# Fitting a minibinder to a Bacillus TetR-like domain

Exposed leucines ringed by charged side chains pose an awkward chemical problem: a binder has to cover the greasy surface without stranding the charges away from water. This site, on a TetR-like C-terminal domain-containing protein from Bacillus, offered that mixture, spread over helices and loops.

Target sequence: MNDLRKELALYGLTILYENMASAIQGAEENQAVSRMAHAYVAFAKNRPGLYEATFIAMPDEDGRLDEAGDRILALVLSVMKDYRLDDDSAIHAVRGLRSILHGFAALRQHDAFGLPYDVEESLDLTIRVFLKGIAVYQAE

Starting minibinder, 80 residues: SRPEPDMSPGERAADRARIRAEDLPEIAPFLEPVIERFLREDPSPATKASLREALEQIFSLPSLNSPEYYDELLAVIDNA

The predicted pose of the binder on its target:
Amino acid sequence: MNDLRKELALYGLTILYENMASAIQGAEENQAVSRMAHAYVAFAKNRPGLYEATFIAMPDEDGRLDEAGDRILALVLSVMKDYRLDDDSAIHAVRGLRSILHGFAALRQHDAFGLPYDVEESLDLTIRVFLKGIAVYQAE
Amino acid sequence: SRPEPDMSPGERAADRARIRAEDLPEIAPFLEPVIERFLREDPSPATKASLREALEQIFSLPSLNSPEYYDELLAVIDNA
Repeated sequence: MNDLRKELALYGLTILYENMASAIQGAEENQAVSRMAHAYVAFAKNRPGLYEATFIAMPDEDGRLDEAGDRILALVLSVMKDYRLDDDSAIHAVRGLRSILHGFAALRQHDAFGLPYDVEESLDLTIRVFLKGIAVYQAE
Repeated sequence: SRPEPDMSPGERAADRARIRAEDLPEIAPFLEPVIERFLREDPSPATKASLREALEQIFSLPSLNSPEYYDELLAVIDNA
């Protein structure tokens, strides 16, 4: 079955992956998450239509959307490996990080950051607090 | 361009309009050959109906809401 929505979503996920992967290239381990996070939010800001298209709900009978999502998940897990989370905690942490990034992306798209404060500084602070918080779930 | 903290509400709206003006023109040229490929593979009325439904859903998204690009791509489906 043809699915124009799926092709657009896959295009968006590919560009998102490439932007995130490029951003962490050569990064020190303590900067990789922040670079990746900024690349995510920048993609959503600079390609708002393409970003929204990645969220269209649709059947994935051929598994290609799952594959694209798995590549992004693997990338995020790779930059978080130094936190040494067990498997379950790592998935919850990625969900938390994605929720933070989407929250910044969506609020910026709706012009909801009205105060004269640098949104990227707020993102940096939020990521730093989040990463300190998840350190309590480190596996030995 | 200027950091967001230095922008007025009107300047932020203009910046979003500029960004949208750059994003939308890349999406429509991406979709057109995909539509043509699907119709080349299966030109049936069922395939055309499915493409129209998907196109409507795509262009119903807030950041993709463009009657001009929607009508243009709808014409590609209808004229195939």

All structures and binding outcomes here came from computation, with nothing measured at the bench. A script chose the mutations, always in the binder, and each candidate was built from the running best and compared with it.

## E4W + S63A + L64N

In the binder's loops, E4 formed a salt bridge with target R108, S63 hydrogen-bonded to target E52, and L64 lay against target G49. The candidate was predicted to bind far worse.

W4 found no stable partner, and A63 kept its backbone hydrogen bond but had no hydroxyl to offer. N64 hydrogen-bonded to the G49 backbone, perhaps poor compensation for giving up a nonpolar cover.

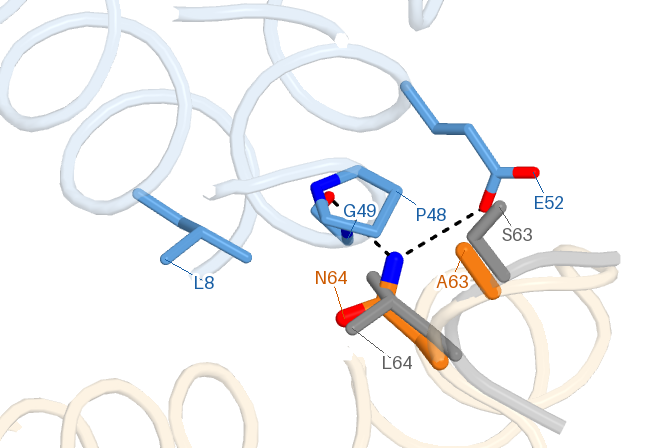
S63A and L64N near target P48, G49 and E52, with old side chains in gray, new ones in orange and target residues in blue. In every panel, a dashed line is a polar contact in that particular model; only those that persist from model to model count as bonds in the text.

## R37T + L61F

R37, on the binder's first helix, paired with target E7, while loop residue L61 touched target E52 and I56. This pair came out behind in the prediction.

Threonine lost the salt bridge, and phenylalanine only reached the same neighbors as leucine. Either the missing charge or the bulkier ring could have been responsible.

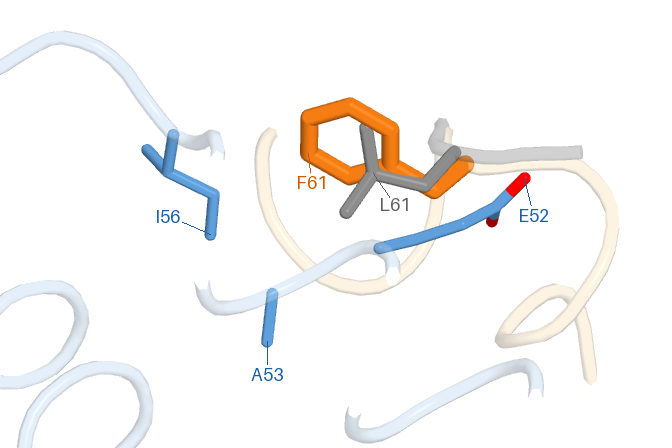
L61F beside target E52, A53 and I56.

## E4V + S50R

E4 paired with target R108, and S50, on the second helix, grazed target N2. Predicted binding was essentially unchanged.

Valine let go of the target, while arginine reached its M1. The exposed salt bridge may have been worth little, or the new contact may have offset its loss.

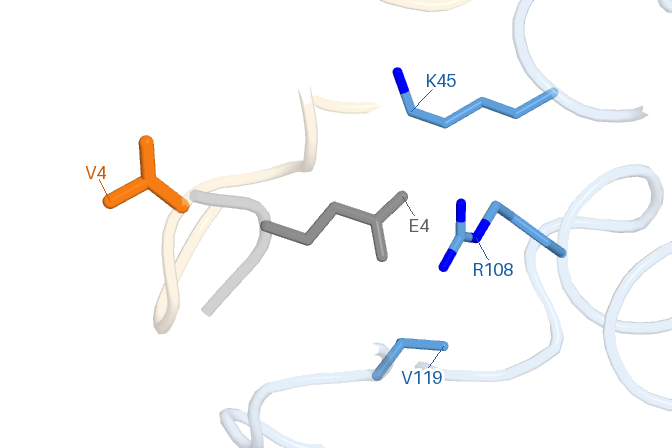
E4V with target K45, R108 and V119.

## I19L + F30L + L55K

On the first helix, I19 rested on target K45, N46 and P48, and F30 covered E7, L8 and Y11. L55, on the second, met target L4. The result was expected to be a much weaker binder.

L19 retained only K45, L30 only Y11, and K55 hardly reached L4. Even the conservative-looking swaps shed packing, suggesting that shape mattered alongside hydrophobicity.

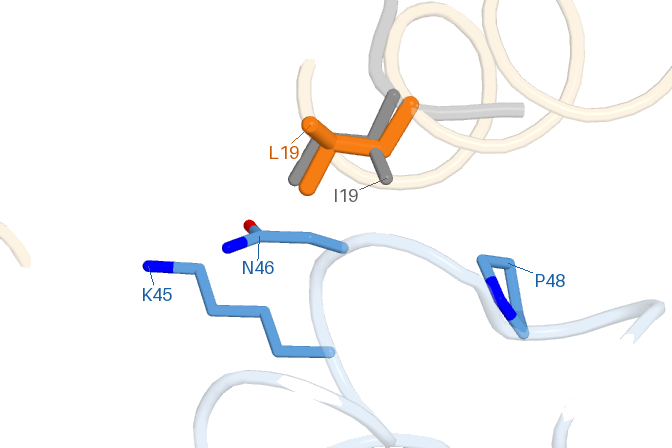
I19L next to target K45, N46 and P48.

## L51K + L64A

L51 on the second helix brushed target L4, and L64 covered target G49. Together, the mutations were predicted to destabilize the complex severely.

No reliable binding arrangement emerged. Plausibly, lysine brought charge too near the hydrophobic patch, or alanine was too short to fill the space over glycine.

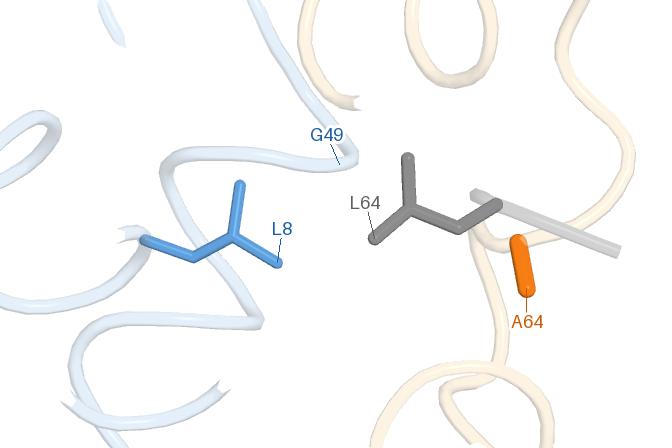
L64A near target L8 and G49.

## F30A + L51F + Q57R

F30 spanned target E7, L8 and Y11, L51 skimmed target L4, and Q57 hydrogen-bonded to target R5. This candidate fell far behind in the prediction.

Its placement on the target was uncertain. Removing a broad ring, enlarging L51 and facing one arginine with another were all possible liabilities.

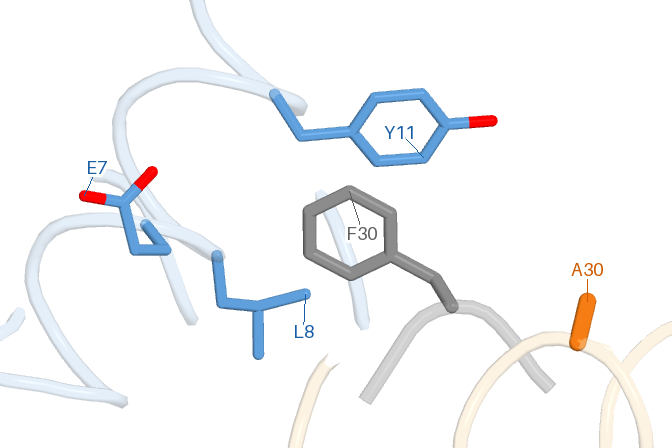
F30A superimposed on the earlier pose, with target E7, L8 and Y11.

## R12K + V34Q

Along the first helix, R12 formed a salt bridge with target D111, and V34 sat against target L4 and E7. The prediction barely moved.

Both replacements made only glancing contact with those partners. Binder F38 picked up target L4 and binder L61 picked up target A53, which may have compensated.

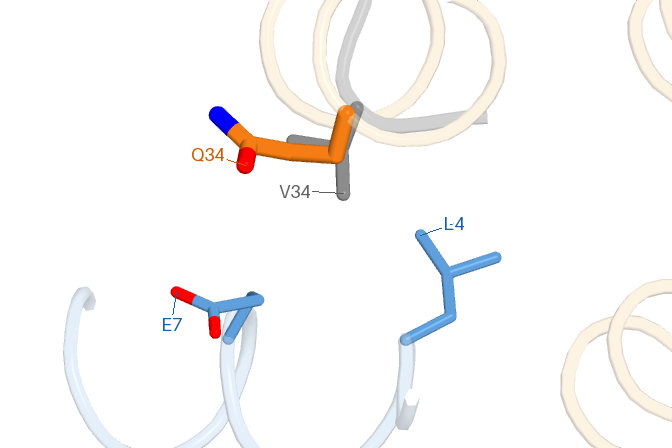
V34Q alongside target L4 and E7.

## R12Y + L31K

R12 paired with target D111, while L31, midway along the first helix, nestled against target L4 and L8. Binding was predicted to be much worse.

The model could not dock this candidate convincingly. Burying lysine between leucines would be costly, though tyrosine also removed the charge facing D111.

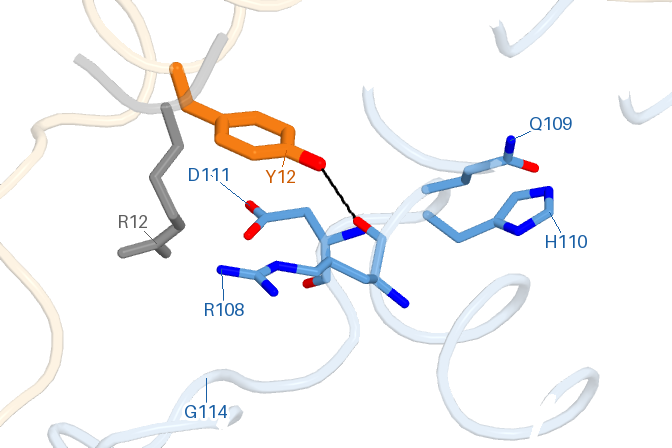
R12Y amid target R108, Q109, D111 and G114.

## R16S + I35K

Also on the first helix, R16 made a salt bridge with target D111, and I35 touched target L4. A far weaker binder was expected from these mutations.

The complex had no dependable pose. Serine could not supply the ion pair, and lysine put charge beside L4, so either might have done the damage.

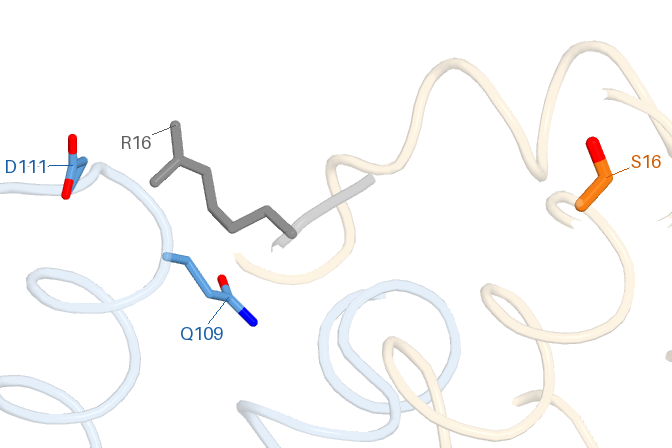
R16S overlaid on the earlier pose, near target Q109 and D111.

## F38W + L61M

F38, late in the first helix, lay across target N2, D3 and E7, while L61 met target E52 and I56. The candidate was predicted to bind worse.

Tryptophan additionally reached L4, and methionine kept leucine's partners. However, binder I27, V34 and L55 lost contact with target L50, E7 and L4, respectively, hinting that the new side chains disturbed the surrounding fit.

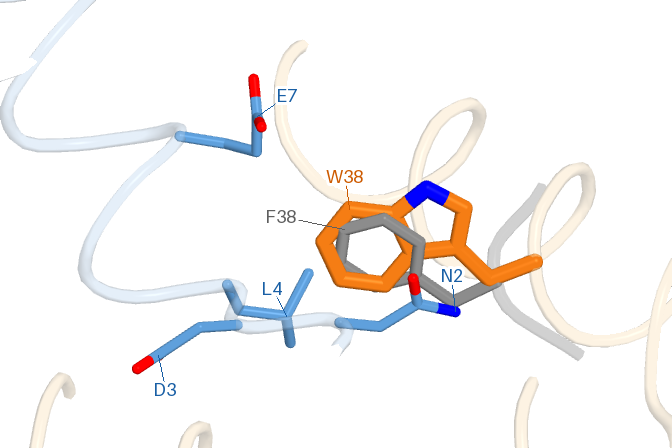
F38W against target N2, D3, L4 and E7.

## I27L + F38A + P62R

I27 on the first helix fitted against target L8, G49 and L50. F38 covered target N2, D3 and E7, and loop residue P62 touched target E52. In the prediction, the trio greatly destabilized the complex.

No trustworthy structure resulted. Altered branching at position 27, a shrunken side chain at 38 and a looser loop without proline could each have contributed.

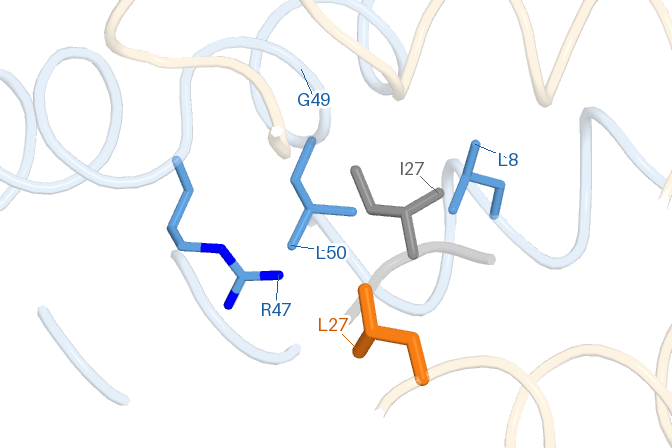
I27L placed on the earlier pose, with target L8, G49 and L50.

## P5H + S63N

P5 lay along the target's P116, Y117 and D118 loop, while S63 touched target P48 and hydrogen-bonded to E52. This candidate came out ahead in the prediction and became the running best, so both mutations were carried forward.

H5 kept proline's neighbors, N63 preserved the hydrogen bonding to E52, and binder D23 gained a hydrogen bond to the target's L50 backbone. The loop changes may have seated the binder better, although such similar contacts did not clearly explain the gain.

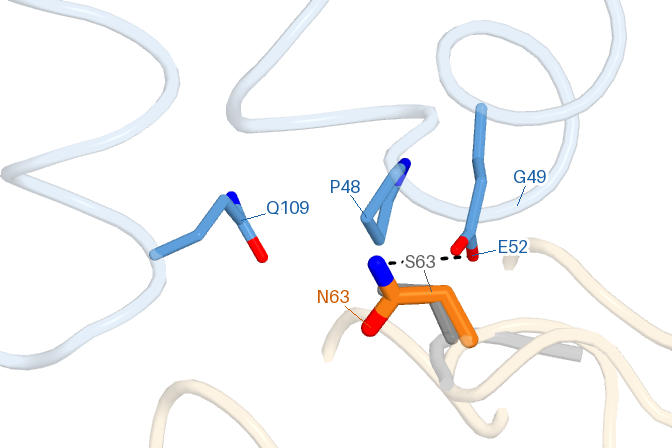
S63N among target P48, G49, E52 and Q109.

## F38R + L64I

F38 still rested on target N2, D3 and E7, and L64 on target G49. The new running best gave rise here to a candidate predicted to bind far worse.

Its docking was unreliable. Isoleucine branches closer to the backbone than leucine and may have fitted poorly over G49, but its effect could not be separated from arginine's.

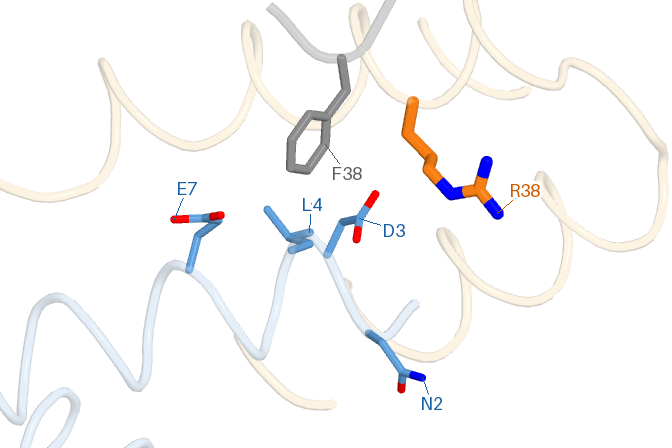
F38R near target N2, D3, L4 and E7.

## E4D + E41I + A54V

E4 paired with target R108, E41 on the first helix just reached target N2, and A54 on the second sat against target R5. These mutations put the candidate far behind in the prediction.

No convincing complex formed in the model. Since position 4 had accepted valine earlier, crowding at 54 or lost polarity at 41 seemed likelier explanations.

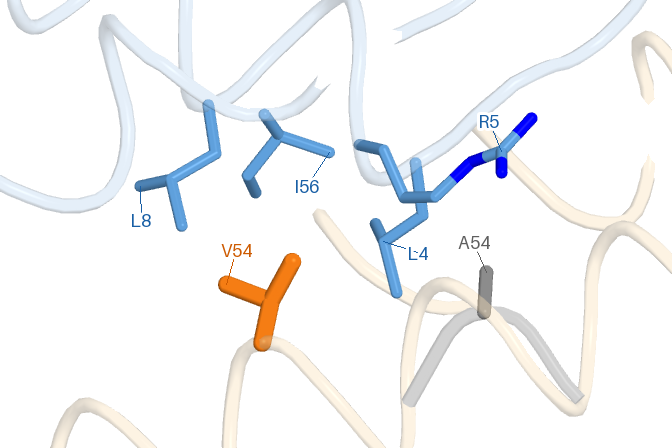
A54V superimposed on the earlier pose, with target L4, R5 and L8.

## R16N + V34T + L55F

R16 was salt-bridged to target D111, V34 touched target L4 and E7, and L55 also met L4. This combination was expected to be a much weaker binder.

T34 and F55 kept their partners, but N16 lost its hold, and binder I27 slipped off target L8. As with serine, a short neutral residue at 16 accompanied a large predicted drop, making the lost salt bridge a reasonable suspect.

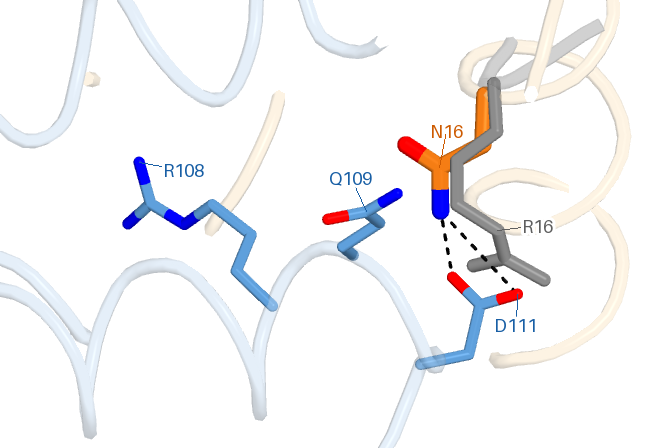
R16N near target R108, Q109 and D111.

## S1K + E41Q + I58F

S1 at the binder's tip grazed target K45, and E41 grazed target N2. I58, on the second helix, was tucked against target L4, R5 and L8. The mutations were predicted to destabilize the complex sharply.

The binding geometry was left unresolved. A rigid ring may have overfilled isoleucine's space, though lysine near K45 could also have been repelled.

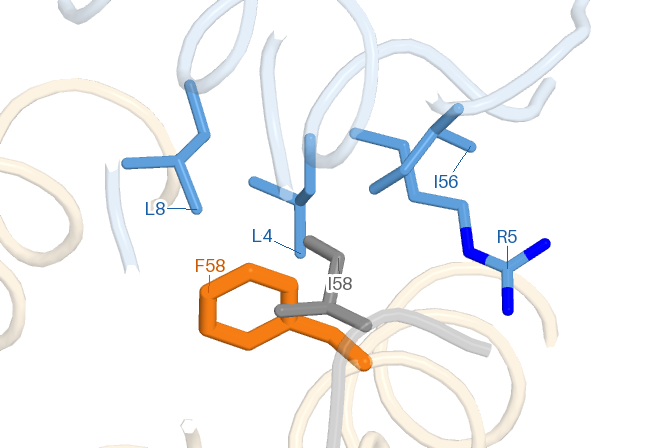
I58F beside target L4, R5, L8 and I56.

## P29A + P33A + F38R

P29 and P33 sat within the first helix without lasting target contacts, while F38 covered target N2, D3 and E7. The candidate was predicted to bind better and became the running best.

Neither alanine engaged the target. R38 traded the ring's packing for a hydrogen bond to the N2 backbone, and the binder lost R37's salt bridge and one of N63's links to E52. Proline lacks the backbone NH that helices use for hydrogen bonding, so the alanines may have steadied the helix. F38R was evidently acceptable in this setting, which cast more suspicion on L64I in the earlier pairing.

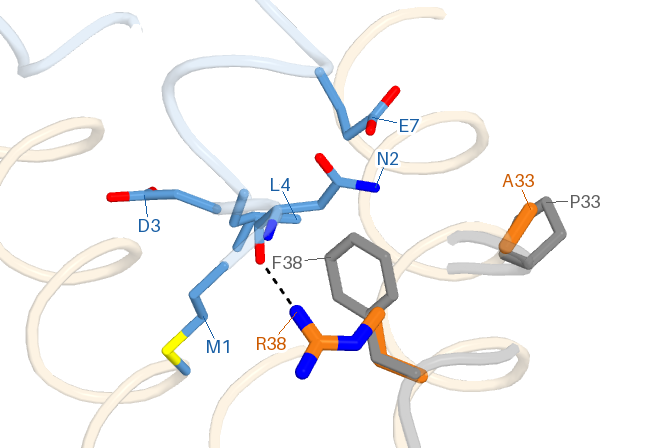
F38R and P33A with target M1, N2, D3, L4 and E7.

## What the predictions favor

The overall best carried P5H + P29A + P33A + F38R + S63N and was predicted to bind better than the start, with a confidently modelled interface.

Final sequence: SRPEHDMSPGERAADRARIRAEDLPEIAAFLEAVIERRLREDPSPATKASLREALEQIFSLPNLNSPEYYDELLAVIDNA

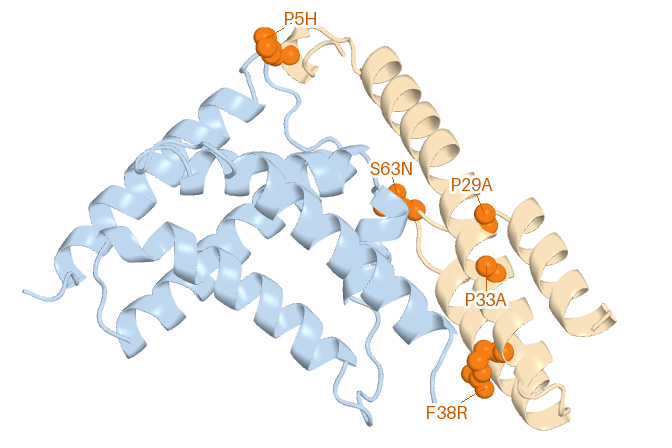
The final complex, with the target in pale blue, the binder in pale orange and side chains changed from the start as orange spheres.

The predictions favored keeping a close-fitting nonpolar surface around target L4 and L8, built from binder I27, F30, L31, I35, L55 and I58, with a small A54 alongside. Binder I19 lay against target P48, and L64 over G49. Every candidate that replaced one of these fared much worse, although mutations always came in groups, so individual blame remained an inference.

Around that center, the favored design kept arginine at 16 for target D111, and acidic D23 and E26 for target R47, though those acids were never varied. It also had histidine at 5 along the target's P116 loop, asparagine at 63 by target E52, arginine at 38 by target N2, and alanines replacing the mid-helix prolines. Positions 4, 12 and 34 looked more forgiving. The things to avoid were lysines beside the target's leucines, extra bulk in snug positions, and the assumption that leucine and isoleucine are interchangeable.